Designing a minibinder against a Secundilactobacillus kimchicus transcription regulator

The target is a transcription regulator from Secundilactobacillus kimchicus: MSPQEVKLVKLKQLHTATLELLAQKPKNNITISELCRKARVSRTYFYRRYQTIEDVLLQYQEMEMMIYLRKIPNTDRLSFSFLMTAYFGLVETMASETLLLHRVGLDDVILGSFNTVHAYLNAHQKIRNRSSNRVKNRYFRTFMAGGVVSVAIEWLESGMPNTPAQMGQVMATLFAIED

The starting minibinder is: RMTFEEFLAEYWDFLQDNPEEIANMTDEQVIAAFMEYMARKNGNYDGYFGDDDDDDDDDDDDFDDDDD

This is the structural model for those sequences.
């Protein structure tokens, strides 16, 4: 196993342990020592890469966003409904985690990762061929991000009654973004 | 130091440039391959997912942890 693969395995171990502990007690009652023990990762290793439990959650979400980017086709123009289809597909694979983070009041982790990827895609021209300036507006992007994440959480809580592709179309319709 | 947005920019280019090589890889394998690519490309890559001064093979729990 390469050194890079080992780093990803340990991130997953820490992330799994973090979620298990968050299911049992408030974040403020979780110590780094018990997290590392549960994850079977040394405290020395932890402190070389992280400062807080939130850092584990954020770095894991960033890894998952890289997975999201892989699902975007190699094209100069991407429809908003396709981007949302890919996002809801990712959320579907992470359903239990996303619901747990919401229940324990960590929606900011979910929102932060969404904002970073969509800000990048918008700034680097993957969706700039839209004719609407709304996507460039900071307040509209904040509104959209909050709305998409809130709808995704409701969708998960409802048992995912729609496919990711249907949710992609729902998002495009709700935000009036022409594909 | 590299931001996550800068790291994603390189990752996006890596994905666009290597479609056949990564087609049968898992998502984790692709990310690990990209991290190795960045390490080779930079030489002194201070990776977004970790420092390059970690040379241990996961034997650290003998030194720091209490036996329960």
């Amino acid at each position: 196993m390469s050194p890079q693969e080992v780093k990803l395995v340990k991130l997953k171990q820490l992330h799994t342990a973090t979620l298990e502990l968050l299911a049992q007690k408030p974040k403020n009652n979780i110590t780094i020592s018990e997290l590392c023990r549960k994850a079977r990762v040394s405290r020395t290793y932890f402190y070389r890469r992280y400062q807080t439990i939130e850092d584990v959650l954020l770095q894991y979400q960033e890894m998952e966003m890289m997975i999201y980017l892989r699902k975007i086709p190699n094209t100069d123009r991407l429809s908003f409904s396709f981007l949302m289809t890919a996002y809801f597909g990712l959320v579907e694979t992470m359903a239990s985690e996303t619901l747990l983070l919401h229940r324990v009041g960590l929606d900011d982790v979910i929102l932060g990762s969404f904002n970073t990827v969509h800000a990048y895609l918008n700034a680097h021209q993957k969706i700039r061929n839209r004719s609407s300036n709304r996507v460039k507006n900071r307040y509209f992007r904040t509104f959209m991000a909050g709305g998409v994440v809130s709808v995704a959480i409701e969708w998960l809580e409802s048992g995912m009654p729609n496919t990711p592709a249907q949710m992609g179309q729902v998002m495009a319709t709700l935000f009036a973004i022409e594909d | 130091r590299m931001t996550f947005e800068e790291f994603l920019a390189e990752y996006w280019d890596f994905l666009q440039d290597n479609p056949e090589e990564i087609a049968n890889m898992t998502d984790e394998q692709v990310i690990a391959a990209f991290m190795e690519y960045m390490a080779r490309k930079n030489g002194n890559y201070d990776g977004y997912f970790g420092d390059d001064d970690d040379d241990d093979d996961d034997d650290d729990d003998d030194f720091d942890d209490d036996d329960d």

All structures here are modelled, so read every effect on binding as a prediction, not a measurement.

Step 1 makes W12R, E28L and D65L, and the predicted effect on binding is a large improvement over the start. Binder Trp12 lies against target Ile72 and Tyr120. Arginine keeps the Tyr120 contact and hydrogen-bonds to the backbone of target Ile72 and Pro73, plausibly a better match for a loop's exposed carbonyls. Binder position 28 trades a salt bridge with target Lys12 for nonpolar contact with target Leu8, while position 65 contributes little. No single edit can be credited, and all three carry forward.

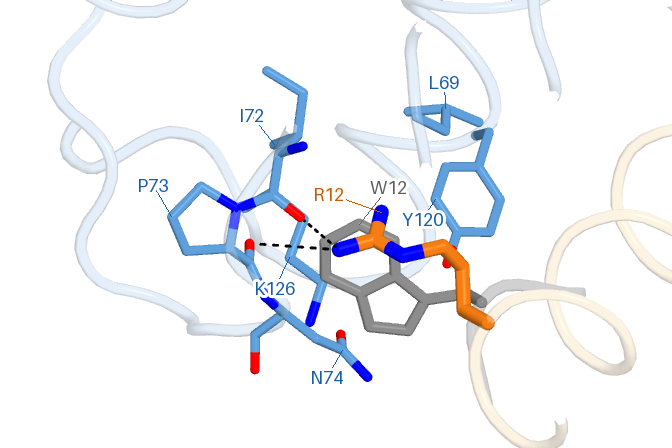
W12R, with the old side chain gray and the new one orange, beside target Ile72, Pro73, Asn74 and Tyr120 in blue. Only one of the repeated predictions is pictured each time, with dashes for its possible hydrogen bonds; the text counts only contacts that most of the models share.

In step 2, carrying L8V, E36L and D68E, the binder is predicted to bind less well than the best design so far. Binder Val8 still meets target Leu69 and Tyr120, but being shorter and less suited to a helix, it may fit more loosely. Binder Leu36 rests against target Gln4, and position 68 has no lasting partner. The edits are dropped.

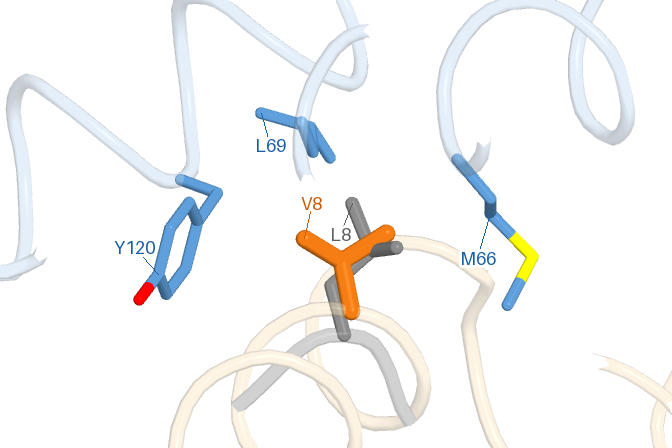
L8V near target Met66, Leu69 and Tyr120.

Step 3, R12K with M35R, gives a probably worse binder by prediction and is not kept. Binder Lys12 hydrogen-bonds to the target backbone at Leu69 and Ile72 but loses Pro73, suggesting that arginine's broad head matters beyond its charge. Binder Arg35 gains a hydrogen bond to target Gln4, yet brings charge near the target's nonpolar Leu8.

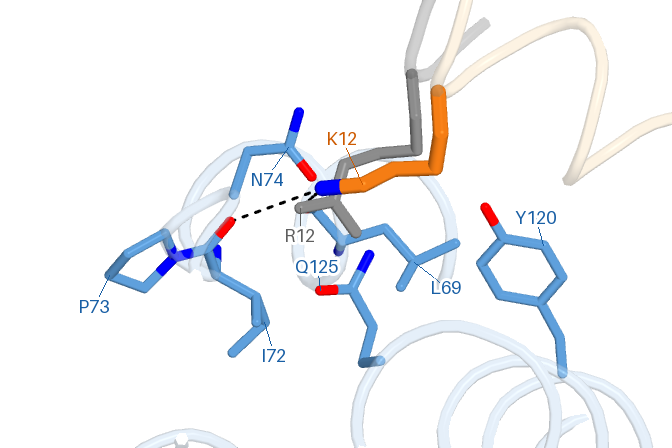
R12K near target Leu69, Ile72, Pro73 and Tyr120.

In step 4, the predicted effect of V30E and A32H is a large reduction in binding, so both are discarded. Binder Val30 lies against target Arg70, and binder Ala32 against target Gln4 and Glu5. The variant cannot be placed reliably, so we can only suspect that these sites prefer compact, nonpolar side chains.

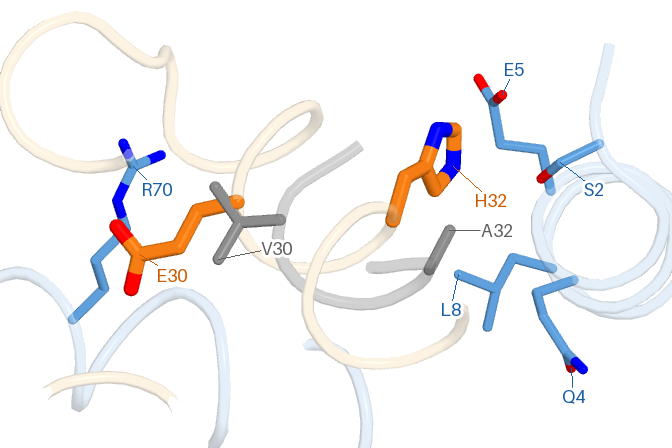
A32H and V30E, laid onto the earlier design's pose, near target Gln4, Glu5 and Arg70.

Carrying L8F and Y11I in step 5, the binder is greatly impaired in predicted binding. Its placement is uncertain too. Isoleucine lacks the hydroxyl with which binder Tyr11 hydrogen-bonds to the backbone of target Met66, and phenylalanine might crowd target Leu69 and Tyr120. Neither edit stays.

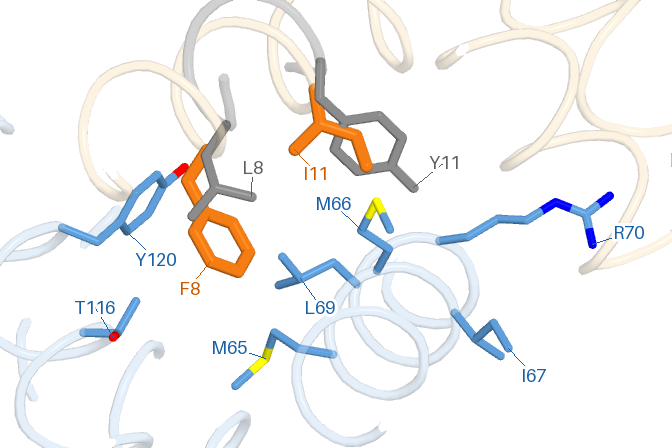
L8F and Y11I near target Met66, Leu69 and Tyr120.

Step 6, with F4H, L15A and D57N, is predicted to make a far worse binder and is set aside. Binder His4 hydrogen-bonds to target Glu62 but gives up phenylalanine's contact with target Met65. Binder Ala15 no longer reaches target Arg70, and binder Asn57 leaves target Tyr45. The lost packing may outweigh both the hydrogen bond and a new contact between binder Ala9 and target Tyr120.

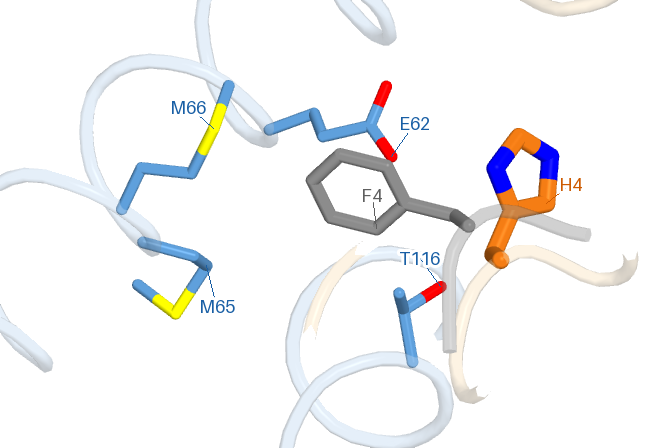
F4H near target Glu62, Met65, Met66 and Thr116.

In step 7, the computed effect of L8M and A32H, judged against the best design so far, is a large reduction in binding. Binder Met8 keeps leucine's partners and adds target Met66, while binder His32 keeps alanine's. Elsewhere, hydrogen bonds appear and binder Leu28 loses target Leu8. These contacts do not explain so large a drop, though A32H has now accompanied two losses. Both edits are dropped.

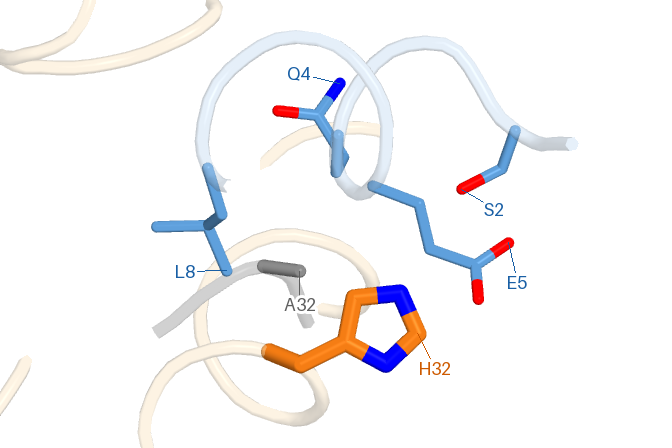
A32H near target Ser2, Gln4, Glu5 and Leu8.

Carrying V30W, I31W and F49I in step 8, the binder is expected to bind far more weakly, and the edits are discarded. Binder Ile31 sits among target Leu8, Met66 and Ile67, and binder Phe49 covers an overlapping patch. Two adjacent tryptophans may be too bulky, but there is no trustworthy pose to confirm it.

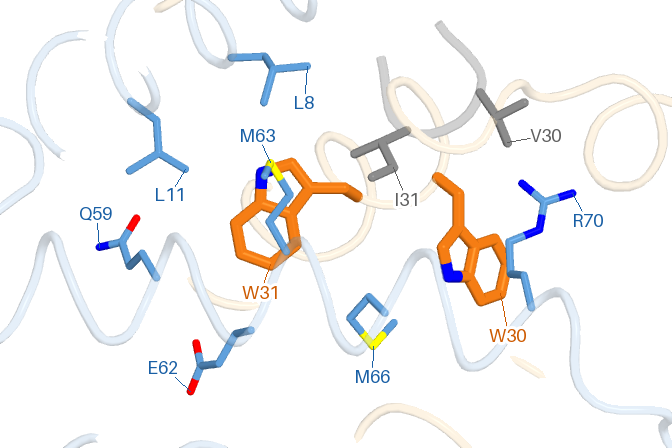
I31W and V30W with target Leu8, Met63, Met66 and Arg70.

Step 9, L8P with I31V, gives a far worse predicted binder and is not kept. Binder Pro8 loses target Leu69, and the shorter binder Val31 loses target Ile67. The pose shifts, breaking the hydrogen bonds from binder Arg12 to the target backbone and from binder Ile22 to target Arg70, although other contacts form. Proline may distort the first helix.

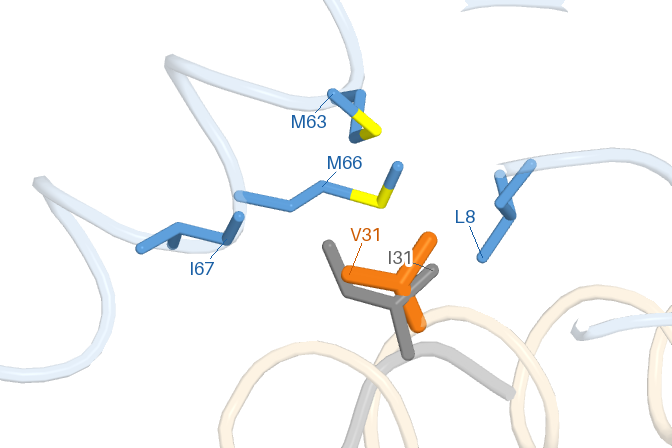
I31V near target Leu8, Met63, Met66 and Ile67.

In step 10, the predicted effect of E36A and F49N on binding is an improvement. Binder Ala36 settles against target Gln4, which glutamate only grazed, and binder Arg12 gains a hydrogen bond to target Gln125. Yet binder Asn49 abandons phenylalanine's whole patch, including target Leu11, Met63 and Met66, so the contacts explain the gain only partly. Alanine's preference for helices may help. Both edits join the best design so far.

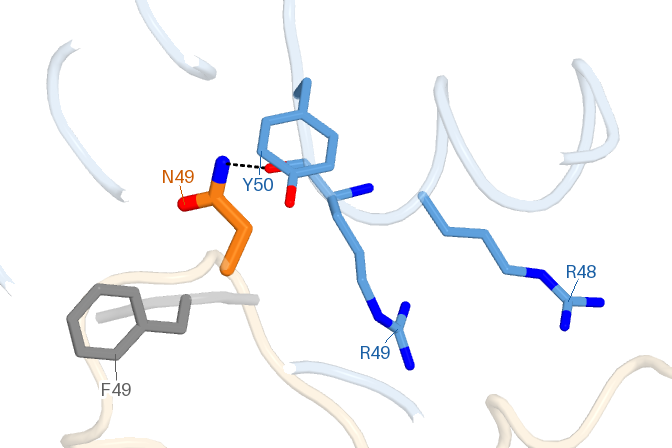
F49N, with the old binder laid onto the new pose, near target Arg48, Arg49 and Tyr50.

Carrying Y11I and Y48L in step 11, the binder is greatly impaired in predicted binding relative to that updated design, and its pose is unreliable. Binder Tyr48 only brushes target Arg49, so suspicion falls on removing the ring and hydroxyl that binder Tyr11 offers target Met66. Neither edit stays.

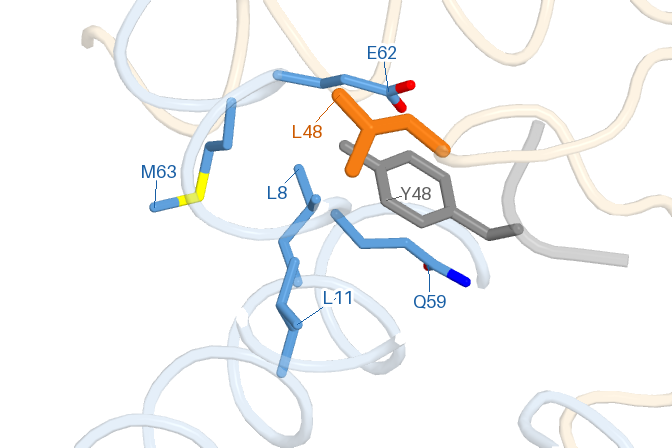
Y48L with target Leu8, Leu11, Gln59, Glu62 and Met63.

Step 12, with F7Y, V30E and Y48M, is predicted to yield a far worse binder and is set aside. Its position on the target is unresolved. F7Y adds a hydroxyl where the binder meets the nonpolar target Met66. V30E accompanies a large loss again, a caution that an acid beside target Arg70 need not make a useful salt bridge.

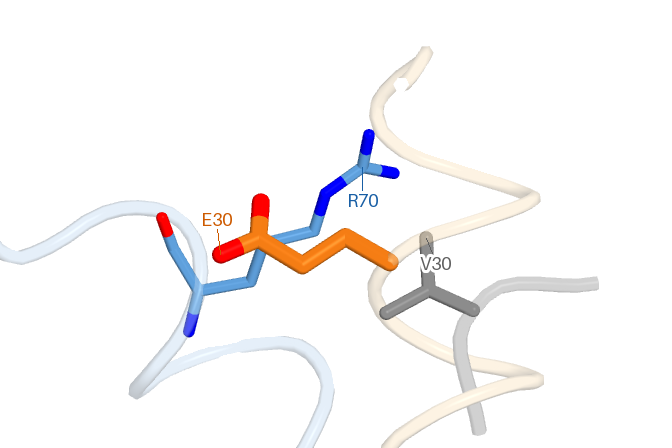
V30E, laid onto the earlier design's pose, beside target Arg70.

In step 13, the predicted effect of Y48P, D52G and D54A on binding is about neutral. Binder Pro48 touches target Glu62, binder Gly52 has no stable partner, and binder Ala54 gives up a salt bridge with target Lys7. This loop appears tolerant, which further implicates Y11I in step 11. The best design so far stands.

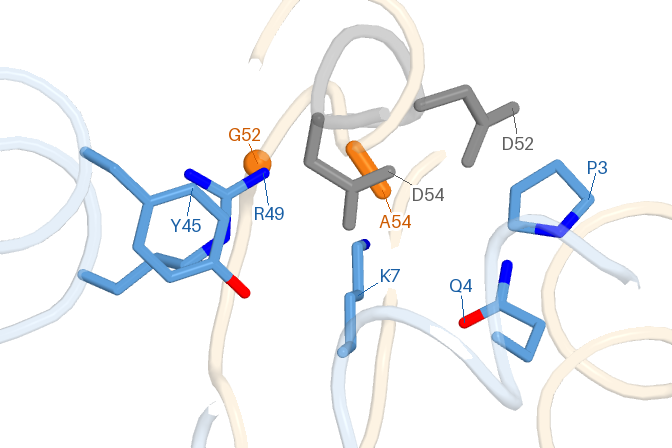
D54A and D52G near target Lys7, Tyr45 and Arg49.

Carrying E5D and D67L in step 14, the binder is essentially unchanged in predicted binding. Though shorter, binder Asp5 still contacts target Tyr120 and hydrogen-bonds to target His124. Binder Leu67 loses a salt bridge with target Arg43, perhaps cheaply because such pairs often add little on a flexible tail. The edits are not adopted.

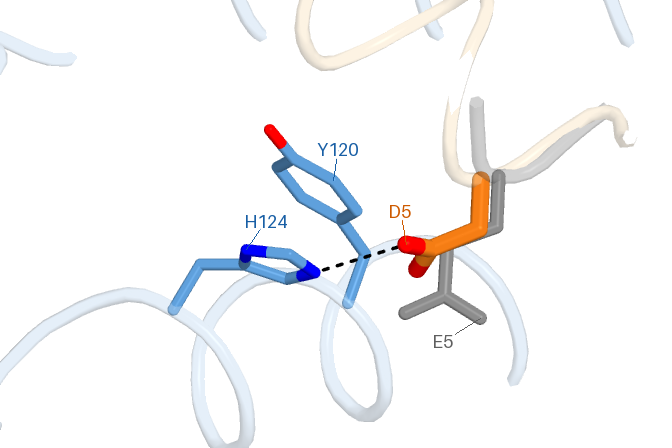
E5D beside target Tyr120 and His124.

Step 15, with L8H, M25Y and A36H, gives a far worse predicted binder and is discarded. Binder His8 leaves target Leu69 for target Met65 and Thr116, while binder Glu5 loses target Tyr120 and His124. Binder Tyr25 preserves the backbone hydrogen bond to target Arg70, and binder His36 still meets target Gln4. The polar ring at position 8 is thus a plausible cause, though it is not isolated.

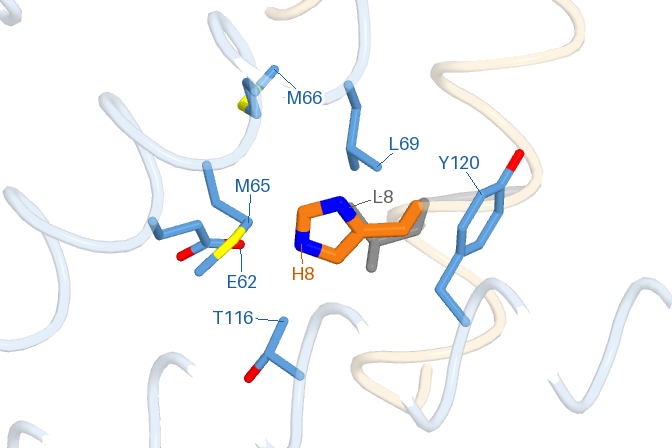
L8H near target Met65, Leu69, Thr116 and Tyr120.

The best design overall comes from step 10. It carries W12R, E28L, E36A, F49N and D65L, has a confidently modelled interface, and is predicted to bind far better than the start: RMTFEEFLAEYRDFLQDNPEEIANMTDLQVIAAFMAYMARKNGNYDGYNGDDDDDDDDDDDDFDLDDD

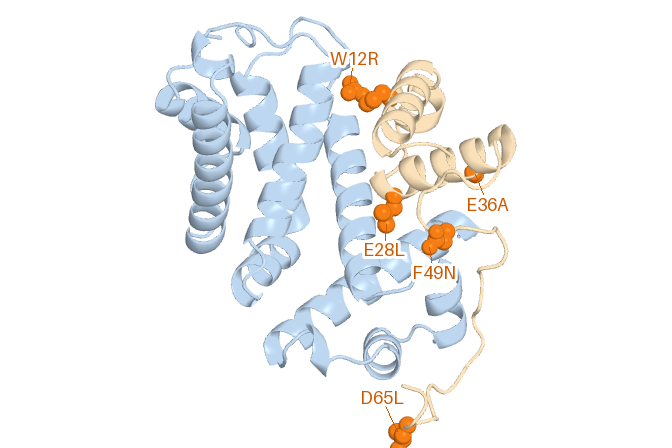
The final complex, with the target pale blue, the binder pale orange and the side chains that differ from the start as orange spheres.

For this target, the predictions favor an interface carried by the binder's first and third helices. On the first, they favor nonpolar Phe4, Phe7 and Leu8 against target Met65, Met66, Leu69 and Tyr120, with binder Tyr11 and Arg12 donating hydrogen bonds to the target backbone. On the third, they favor medium-sized nonpolar residues at 28, 31 and 35 around target Leu8, and alanines at 32 and 36 beside target Gln4. Target Arg70 is held by binder Leu15 and Val30, the charge of binder Asp27, and the binder backbone at 22 and 25.

The predictions disfavor replacing binder Leu8 or Tyr11, shortening binder Leu15 or Ile31, and adding bulk or charge at binder positions 30 to 32, although each lesson is inferred from combined edits. The binder's acidic tail and the loop leading into it appear much more forgiving.